# Mutating a minibinder against a Hyphomicrobium aryl-sulfate sulfotransferase

The target was aryl-sulfate sulfotransferase from an unclassified Hyphomicrobium, possibly just one domain of it.

Target sequence: MSRPVKRSFSLRGHQTSISLEQPFWDALKDAAEKEGKTPAAIVAEIDEARGDSGLSGAVRMWILDYFRRRRALEDYNGGNRD

Starting minibinder: SEEERRLGIEVFGIAAEHLASRFSEEEREKALKMFLEIMENQPILGGLILQLFYDYAEKIKSGEATEEDDELIAQVFNFLLRQAQ

Folding the sequences together gives this model.
């Protein structure tokens, strides 16, 4: 299994660090590209919307939800499976 | 892969036992079924979920699982249950 990788972001003038496994980093980058945003912009949105729970965990859950919804919506009927 | 499937069943079981007071037997069965289906049909999403269960199981074994870890995995269980509808 992959080890977590720490990366830092400047969010609204503050440095924030999150640690995610490489597959989660890859998935976040993919989501950001599809949304026309930077990964930092996505993390900032998650940080703003979350309560007082850990940011890394919130990002992981956001990725699961995004990936599932986009796959179900876009690929299901006509699709290229890869 | 079959290795991932067996690992998935094992780490899910460890997590479910640790959180047994939070989820009924029916909920655990539904969540496991959905997890295995995702692993078969959506290997990228399944691998992400497997990573989370694997990490949690390791923390349980070492006695290092925290309340934050418990809450994350509870959210993963609820994610799986929502998909099972």
């Amino acid at each position: 299994m992959s080890r977590p990788v720490k990366r830092s972001f400047s969010l609204r003038g503050h440095q924030t660090s999150i640690s995610l496994e490489q597959p989660f980093w890859d998935a976040l980058k993919d989501a950001a590209e599809k949304e026309g945003k930077t990964p930092a912009a996505i993390v900032a949105e998650i940080d703003e919307a979350r309560g007082d729970s850990g940011l890394s965990g919130a990002v992981r859950m956001w990725i699961l939800d995004y990936f599932r919804r986009r796959r179900a919506l876009e690929d299901y009927n006509g699709g290229n499976r890869d | 892969s079959e290795e991932e499937r067996r690992l998935g069943i094992e780490v899910f079981g460890i997590a479910a036992e640790h959180l047994a007071s939070r989820f009924s037997e029916e909920e655990r069965e539904k969540a496991l079924k959905m997890f295995l289906e995702i692993m078969e049909n959506q290997p990228i999403l399944g691998g992400l979920i497997l990573q989370l269960f694997y990490d949690y199981a390791e923390k349980i074994k070492s006695g290092e699982a925290t309340e934050e870890d418990d809450e994350l995995i509870a959210q993963v269980f609820n994610f799986l249950l929502r998909q099972a509808q």

All structures and outcomes described here were computed, and none rests on a measurement of binding.

## 1. V76K

Val76, on the binder's fourth helix, lay against the target's Met61. Lysine there was predicted to be strongly deleterious. The variant could not be placed on the target with confidence, perhaps because a long, charged side chain fitted poorly beside the nonpolar methionine.

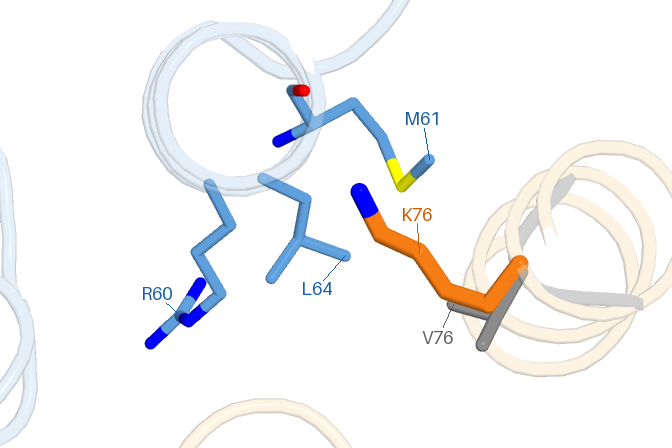
V76K overlaid on the earlier design's pose, with the old side chain in gray, the new one in orange, and target Arg60, Met61 and Leu64 in blue. These views use one predicted model apiece and draw its polar contacts as dashes; a bond that most other predictions lack is treated as absent in the text.

## 2. L72Q + V76A

On helix 4, Leu72 touched target Gly57 and Met61, and Val76 also touched Met61. The pair was predicted to be beneficial and became the running best. Gln72 hydrogen-bonded to target Arg60, while Ala76 only grazed Met61. Binder Arg82 gained a salt bridge to target Asp65, and binder Leu52 left Arg60. The new polar contacts may have outweighed the lost packing, though neither mutation could be credited alone.

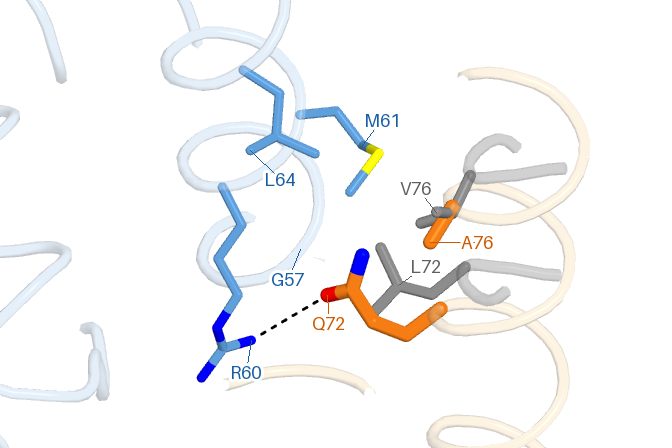
L72Q + V76A with target Gly57, Arg60, Met61 and Leu64.

## 3. L45M + I49P

Both positions lay on binder helix 3, where Leu45 contacted target Leu64 and Arg68, and Ile49 contacted Leu64. The prediction was strongly deleterious, and no reliable binding pose emerged. Proline, which interrupts a helix's backbone hydrogen bonds, was the natural suspect, but the methionine may have contributed.

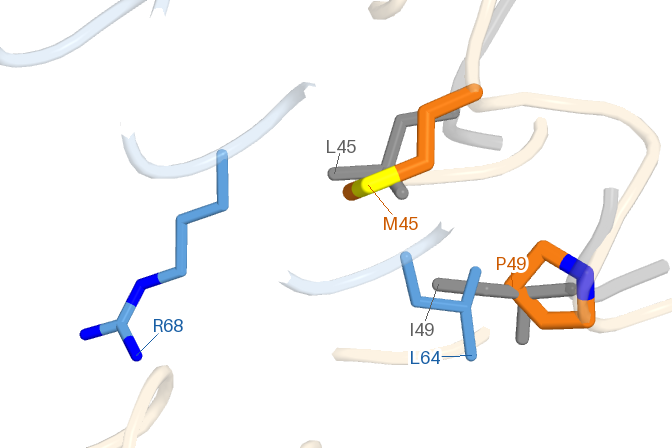
L45M + I49P near target Leu64 and Arg68.

## 4. L45F

This mutation changed only Leu45, the binder residue resting on target Leu64 and Arg68. It was predicted to be strongly deleterious. Phe45 kept Leu64 but traded Arg68 for Phe67. Binder Leu52 returned to target Arg60, and binder Arg82 lost its salt bridge to Asp65. The rigid ring probably fitted less well than leucine and shifted the helices on the target.

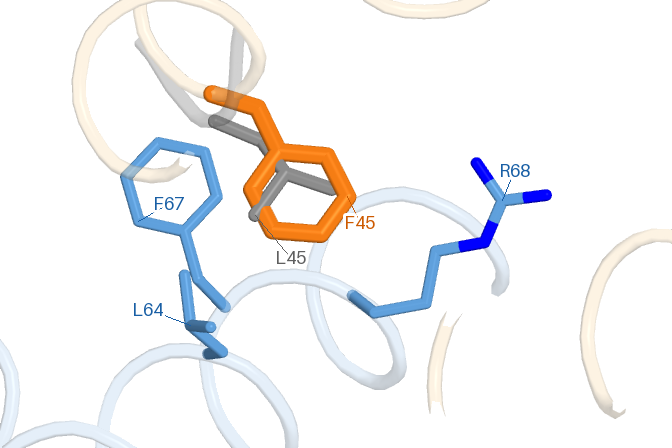
L45F with target Leu64, Phe67 and Arg68.

## 5. Q75S

Gln75, on binder helix 4, leaned on target Met61. Serine was predicted to be neutral, so the running best stood. Ser75 still reached Met61, although binder Gln51 lost contact with target Phe24. A long side chain seemed unnecessary here.

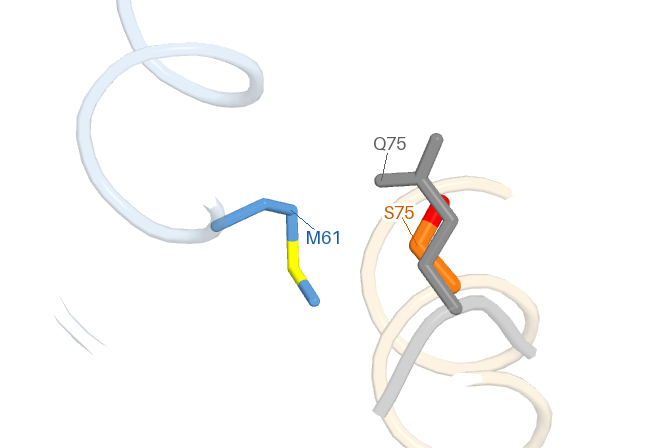
Q75S beside target Met61.

## 6. Q75E + A76V

Binder Gln75 rested on target Met61, which Ala76 just brushed. Together these mutations were predicted to be neutral and were not kept. Glu75 maintained its contact, and the restored valine lightly touched Met61 and Leu64. Hydrogen bonds from binder Gln72 to target Arg60 and from binder Gln83 to target Arg68 disappeared, suggesting that neither was indispensable.

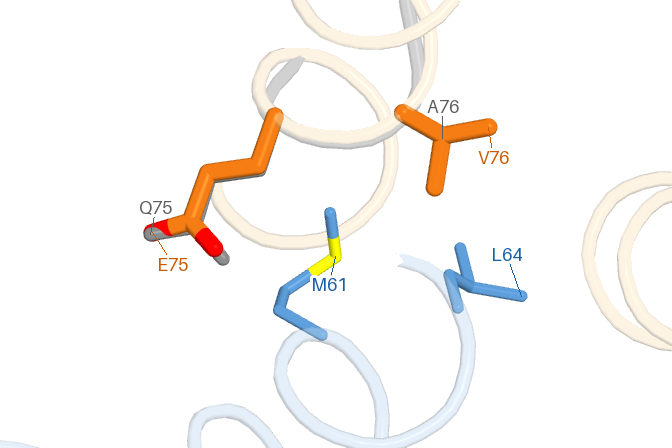
Q75E + A76V with target Met61 and Leu64.

## 7. I49D

Binder Ile49 made a hydrophobic contact with target Leu64. Aspartate was predicted to be strongly deleterious, leaving the binder without a dependable pose. Burying a carboxylate against leucine would be costly, and this position probably needed a nonpolar side chain.

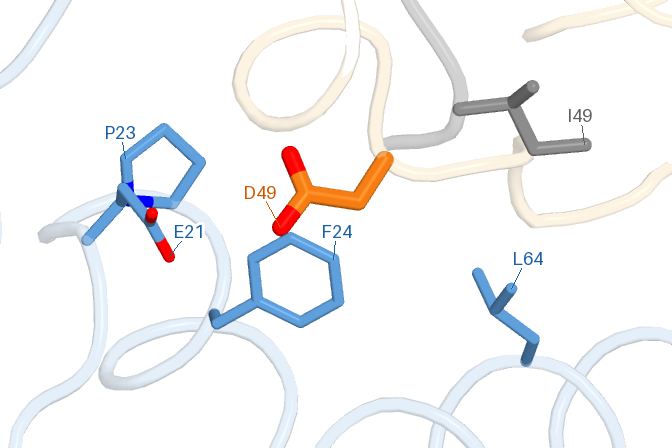
I49D superposed on the earlier design's pose, with target Glu21, Pro23, Phe24 and Leu64.

## 8. Q72V + Q83K

On binder helix 4, Gln72 hydrogen-bonded to target Arg60, while Gln83 both packed against and hydrogen-bonded to target Arg68. The prediction for the pair was deleterious. Both bonds went: Val72 merely skimmed Gly57 and Met61, and Lys83 kept only the packing. Binder Phe79 gained a backbone hydrogen bond to Arg68. Setting lysine beside arginine may have added to the cost, but the two effects could not be separated.

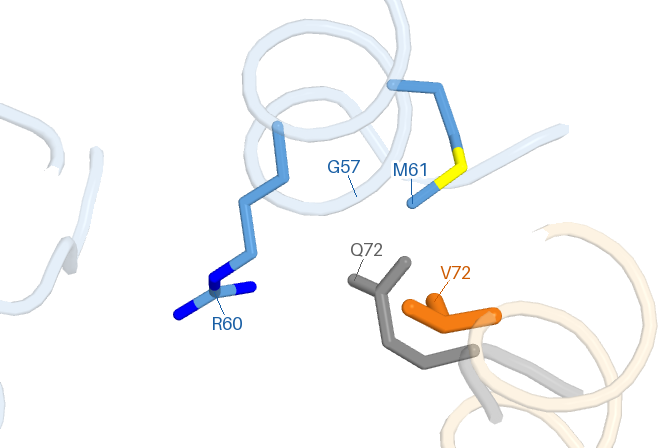
Q72V with target Gly57, Arg60 and Met61.

## 9. Q51H

Gln51, on binder helix 3, touched target Met1, Glu21 and Phe24 and hydrogen-bonded to the backbone of Ser2. Histidine was predicted to be deleterious. It contacted only Met1 and Pro23, and the hydrogen bond was gone. A ring probably could not reproduce the way the flexible glutamine fitted against the target's N-terminus.

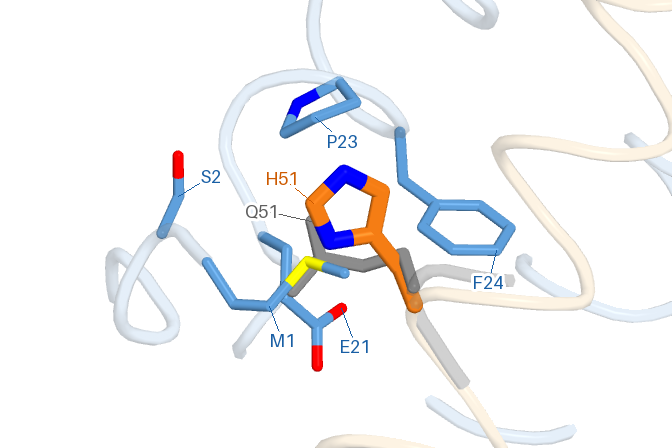
Q51H among target Met1, Ser2, Glu21, Pro23 and Phe24.

## 10. Q42E

Gln42, in the binder loop before helix 3, lay against target Arg71. Glutamate was predicted to be beneficial, giving a new running best. It kept that contact and added a salt bridge to target Arg68. With almost the same shape as glutamine, it most likely helped by complementing the charge of the two arginines.

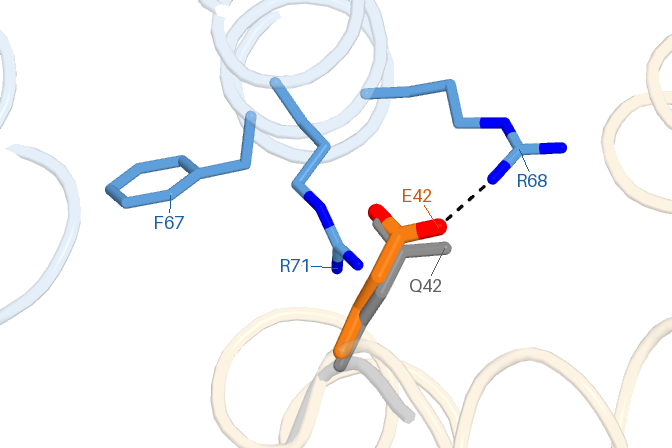
Q42E with target Phe67, Arg68 and Arg71.

## 11. Q72F

Binder Gln72 offered its amide as a hydrogen-bond partner to target Arg60. Replacing it with phenylalanine was predicted to be deleterious. The ring spread over Gly57, Arg60 and Met61 but lost the bond. Together with the earlier leucine and valine, this suggested that the spot suited a polar group better than a hydrophobic one.

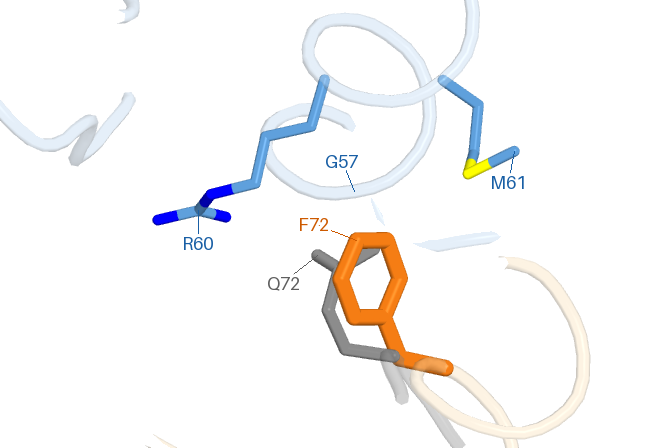
Q72F against target Gly57, Arg60 and Met61.

## 12. F79R

Phe79, on binder helix 4, covered target Leu64, Asp65 and Arg68. For arginine, the prediction was strongly deleterious. Arg79 reached Met61 and formed a salt bridge with Asp65, but left Leu64 and sat close to the like-charged Arg68. Binder Glu42 moved its salt bridge from Arg68 to Arg71, binder Asn41 lost a backbone hydrogen bond to Arg71, and binder Ile44 left target Phe67. The added ion pair apparently could not replace the ring's packing.

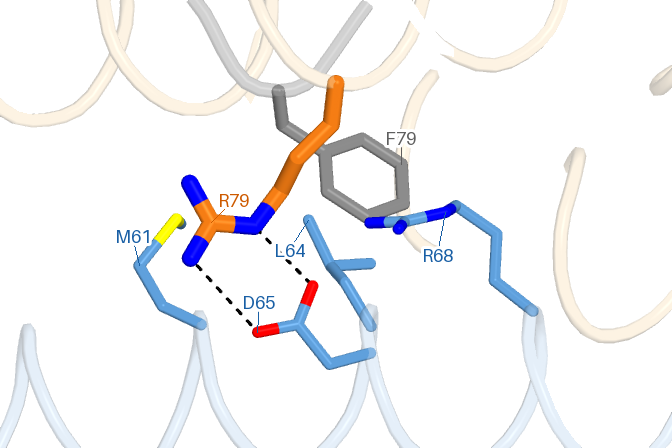
F79R with target Met61, Leu64, Asp65 and Arg68.

## 13. L45V

In the running best, binder Leu45 reached target Leu64, Phe67 and Arg68. Valine was predicted to be deleterious. Of those partners it kept only Phe67. Binder Ile38 picked up Arg68, but binder Ile44 lost Phe67 and Asn41 lost its bond to Arg71. With both a larger and a smaller replacement faring worse, the site seemed to select for leucine's shape.

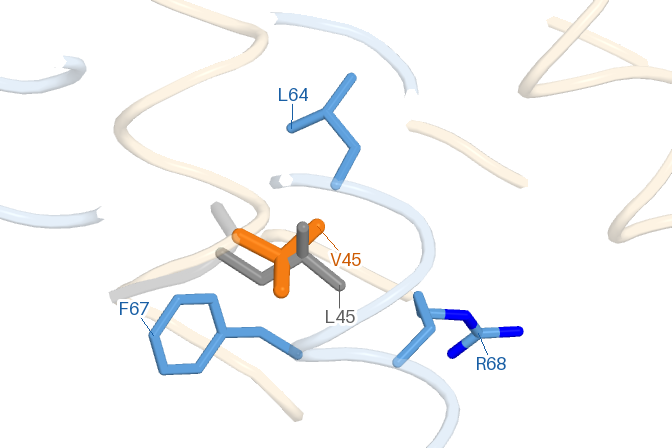
L45V near target Leu64, Phe67 and Arg68.

## 14. E42S

Binder Glu42 paired with target Arg68 and rested on Arg71. The change to serine was predicted to be deleterious. Ser42 scarcely reached Arg71 and made no salt bridge. Binder Phe79 also lost target Asp65, and binder Gln83 lost its hydrogen bond to Arg68. Glutamate may have been holding that arginine in place for its neighbors.

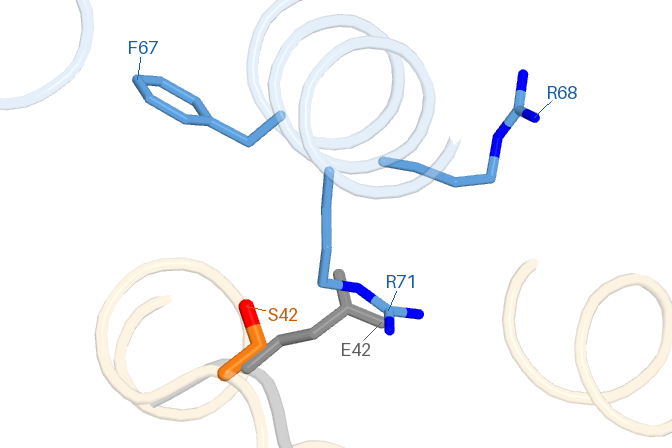
E42S with target Phe67, Arg68 and Arg71.

## 15. F79A

The ring of binder Phe79 lay across target Leu64, Asp65 and Arg68. Trimming it to alanine was predicted to be strongly deleterious. Ala79 made no lasting contact, binder Leu52 left target Phe24, and binder Asn41 and Glu42 changed just as they had with Arg79. Since alanine brought no charge, loss of the ring was the likely problem common to both variants.

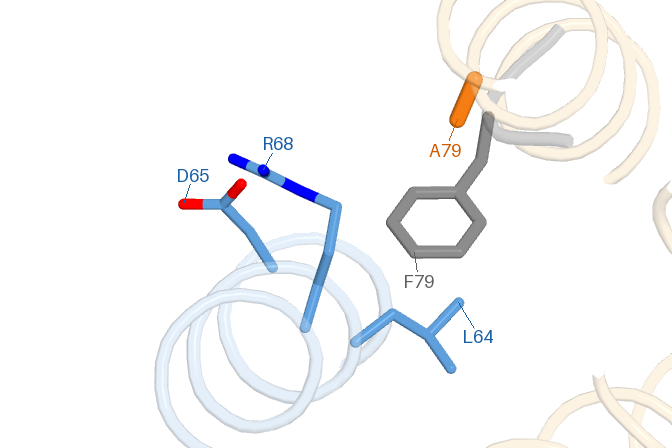
F79A near target Leu64, Asp65 and Arg68.

## 16. D55N

Asp55, on binder helix 3, sat close to another carboxylate, that of target Glu21. Asparagine was predicted to be beneficial, and this variant became the running best. Asn55 hydrogen-bonded to both Glu21 and the backbone of target Ser2. The amide probably removed a repulsion while supplying a hydrogen-bond donor, with little change in size.

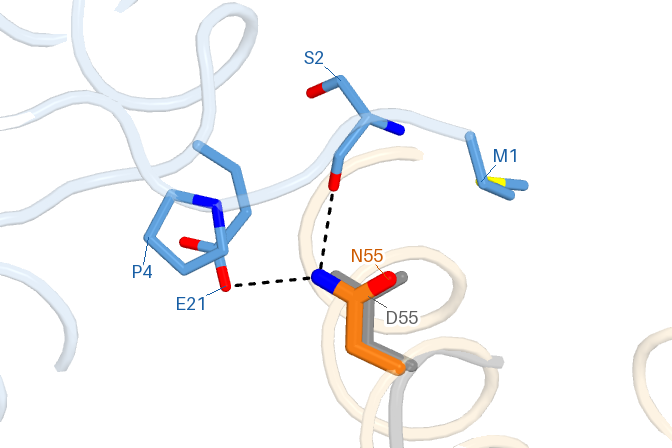
D55N with target Met1, Ser2, Pro4 and Glu21.

## 17. K59A

Lys59, farther along binder helix 3, had no persistent contact with the target. The predicted effect of alanine was neutral, and it was not carried forward. Ala59 made no lasting contact either, consistent with a position outside the interface.

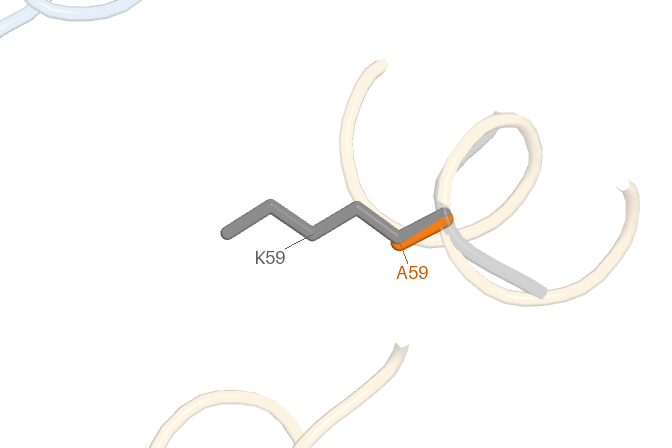
K59A, with no target residue near enough to be drawn.

## 18. L50M + S62K

On binder helix 3, Leu50 touched target Met1, while Ser62 had no regular partner on the target. The combination was predicted to be neutral, leaving the running best unchanged. Neither new side chain held a contact, so the one between Leu50 and Met1 probably mattered little.

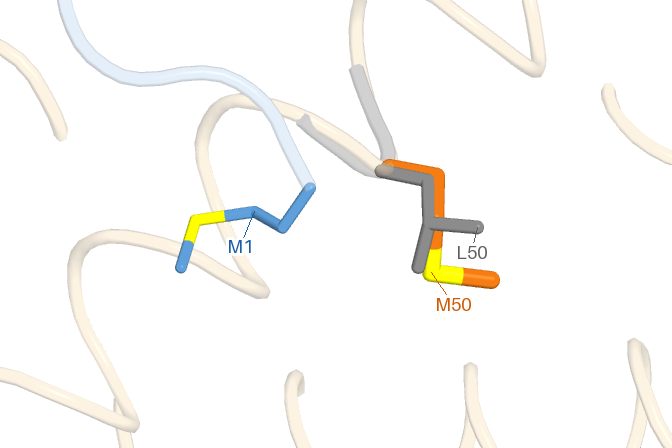
L50M near target Met1.

## 19. I44F + Q51Y

Also on helix 3, Ile44 rested on target Phe67, and Gln51 touched target Met1, Ser2 and Glu21, hydrogen-bonding to the Ser2 backbone. This pair was predicted to be deleterious. Phe44 added target Ala27, while Tyr51 kept the hydrogen bond and Glu21 but exchanged its Met1 and Ser2 packing for Pro23. Binder Asn55 lost its bond to Ser2, and binder Phe79 left target Met61. As with histidine, a ring at 51 may have fitted the N-terminus poorly, though Phe44 could have shared the blame.

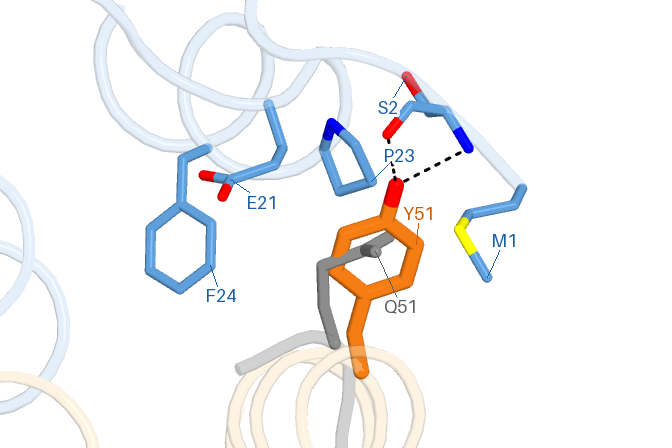
Q51Y among target Met1, Ser2, Glu21, Pro23 and Phe24.

## What this target wants from a binder

The best design overall carried Q42E + D55N + L72Q + V76A. Its interface was predicted with confidence and was far better than the starting design's in the calculations.

Final minibinder: SEEERRLGIEVFGIAAEHLASRFSEEEREKALKMFLEIMENEPILGGLILQLFYNYAEKIKSGEATEEDDEQIAQAFNFLLRQAQ

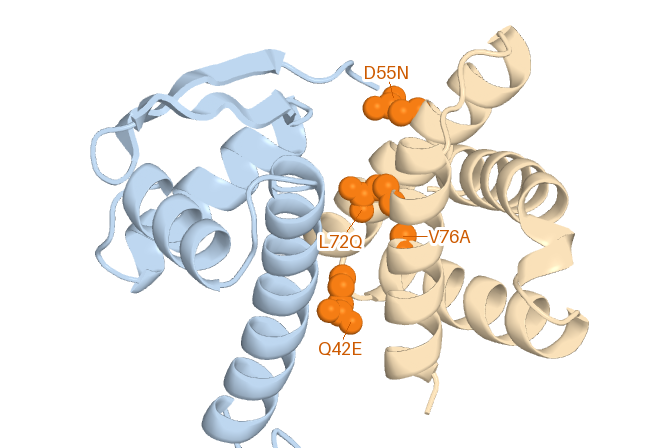
The whole final complex, with the target in pale blue, the binder in pale orange, and side chains differing from the start as orange spheres.

The predictions favored a well-fitted hydrophobic core around target Leu64, with leucine at binder position 45, a nonpolar residue such as isoleucine at 49, and phenylalanine at 79. Binder Leu48 and Leu52 extended this core onto target Phe24, though neither was mutated.

Around the core, they favored matched polar groups: glutamate at binder position 42 for target Arg68 and Arg71, glutamine at 51 and asparagine at 55 for the Ser2 backbone and Glu21, and glutamine at 72 for Arg60. Binder Arg82, never mutated, paired with target Asp65. Binder positions 50, 59, 62 and 75 tolerated the substitutions tried, and 76 accepted alanine or valine.

The predictions argued against charge at binder positions 49, 76 and 79, a larger or smaller residue at 45, loss of the ring at 79, a ring at 51, and an acid facing target Glu21. Proline within helix 3 also looked unwise, although it was never tried alone.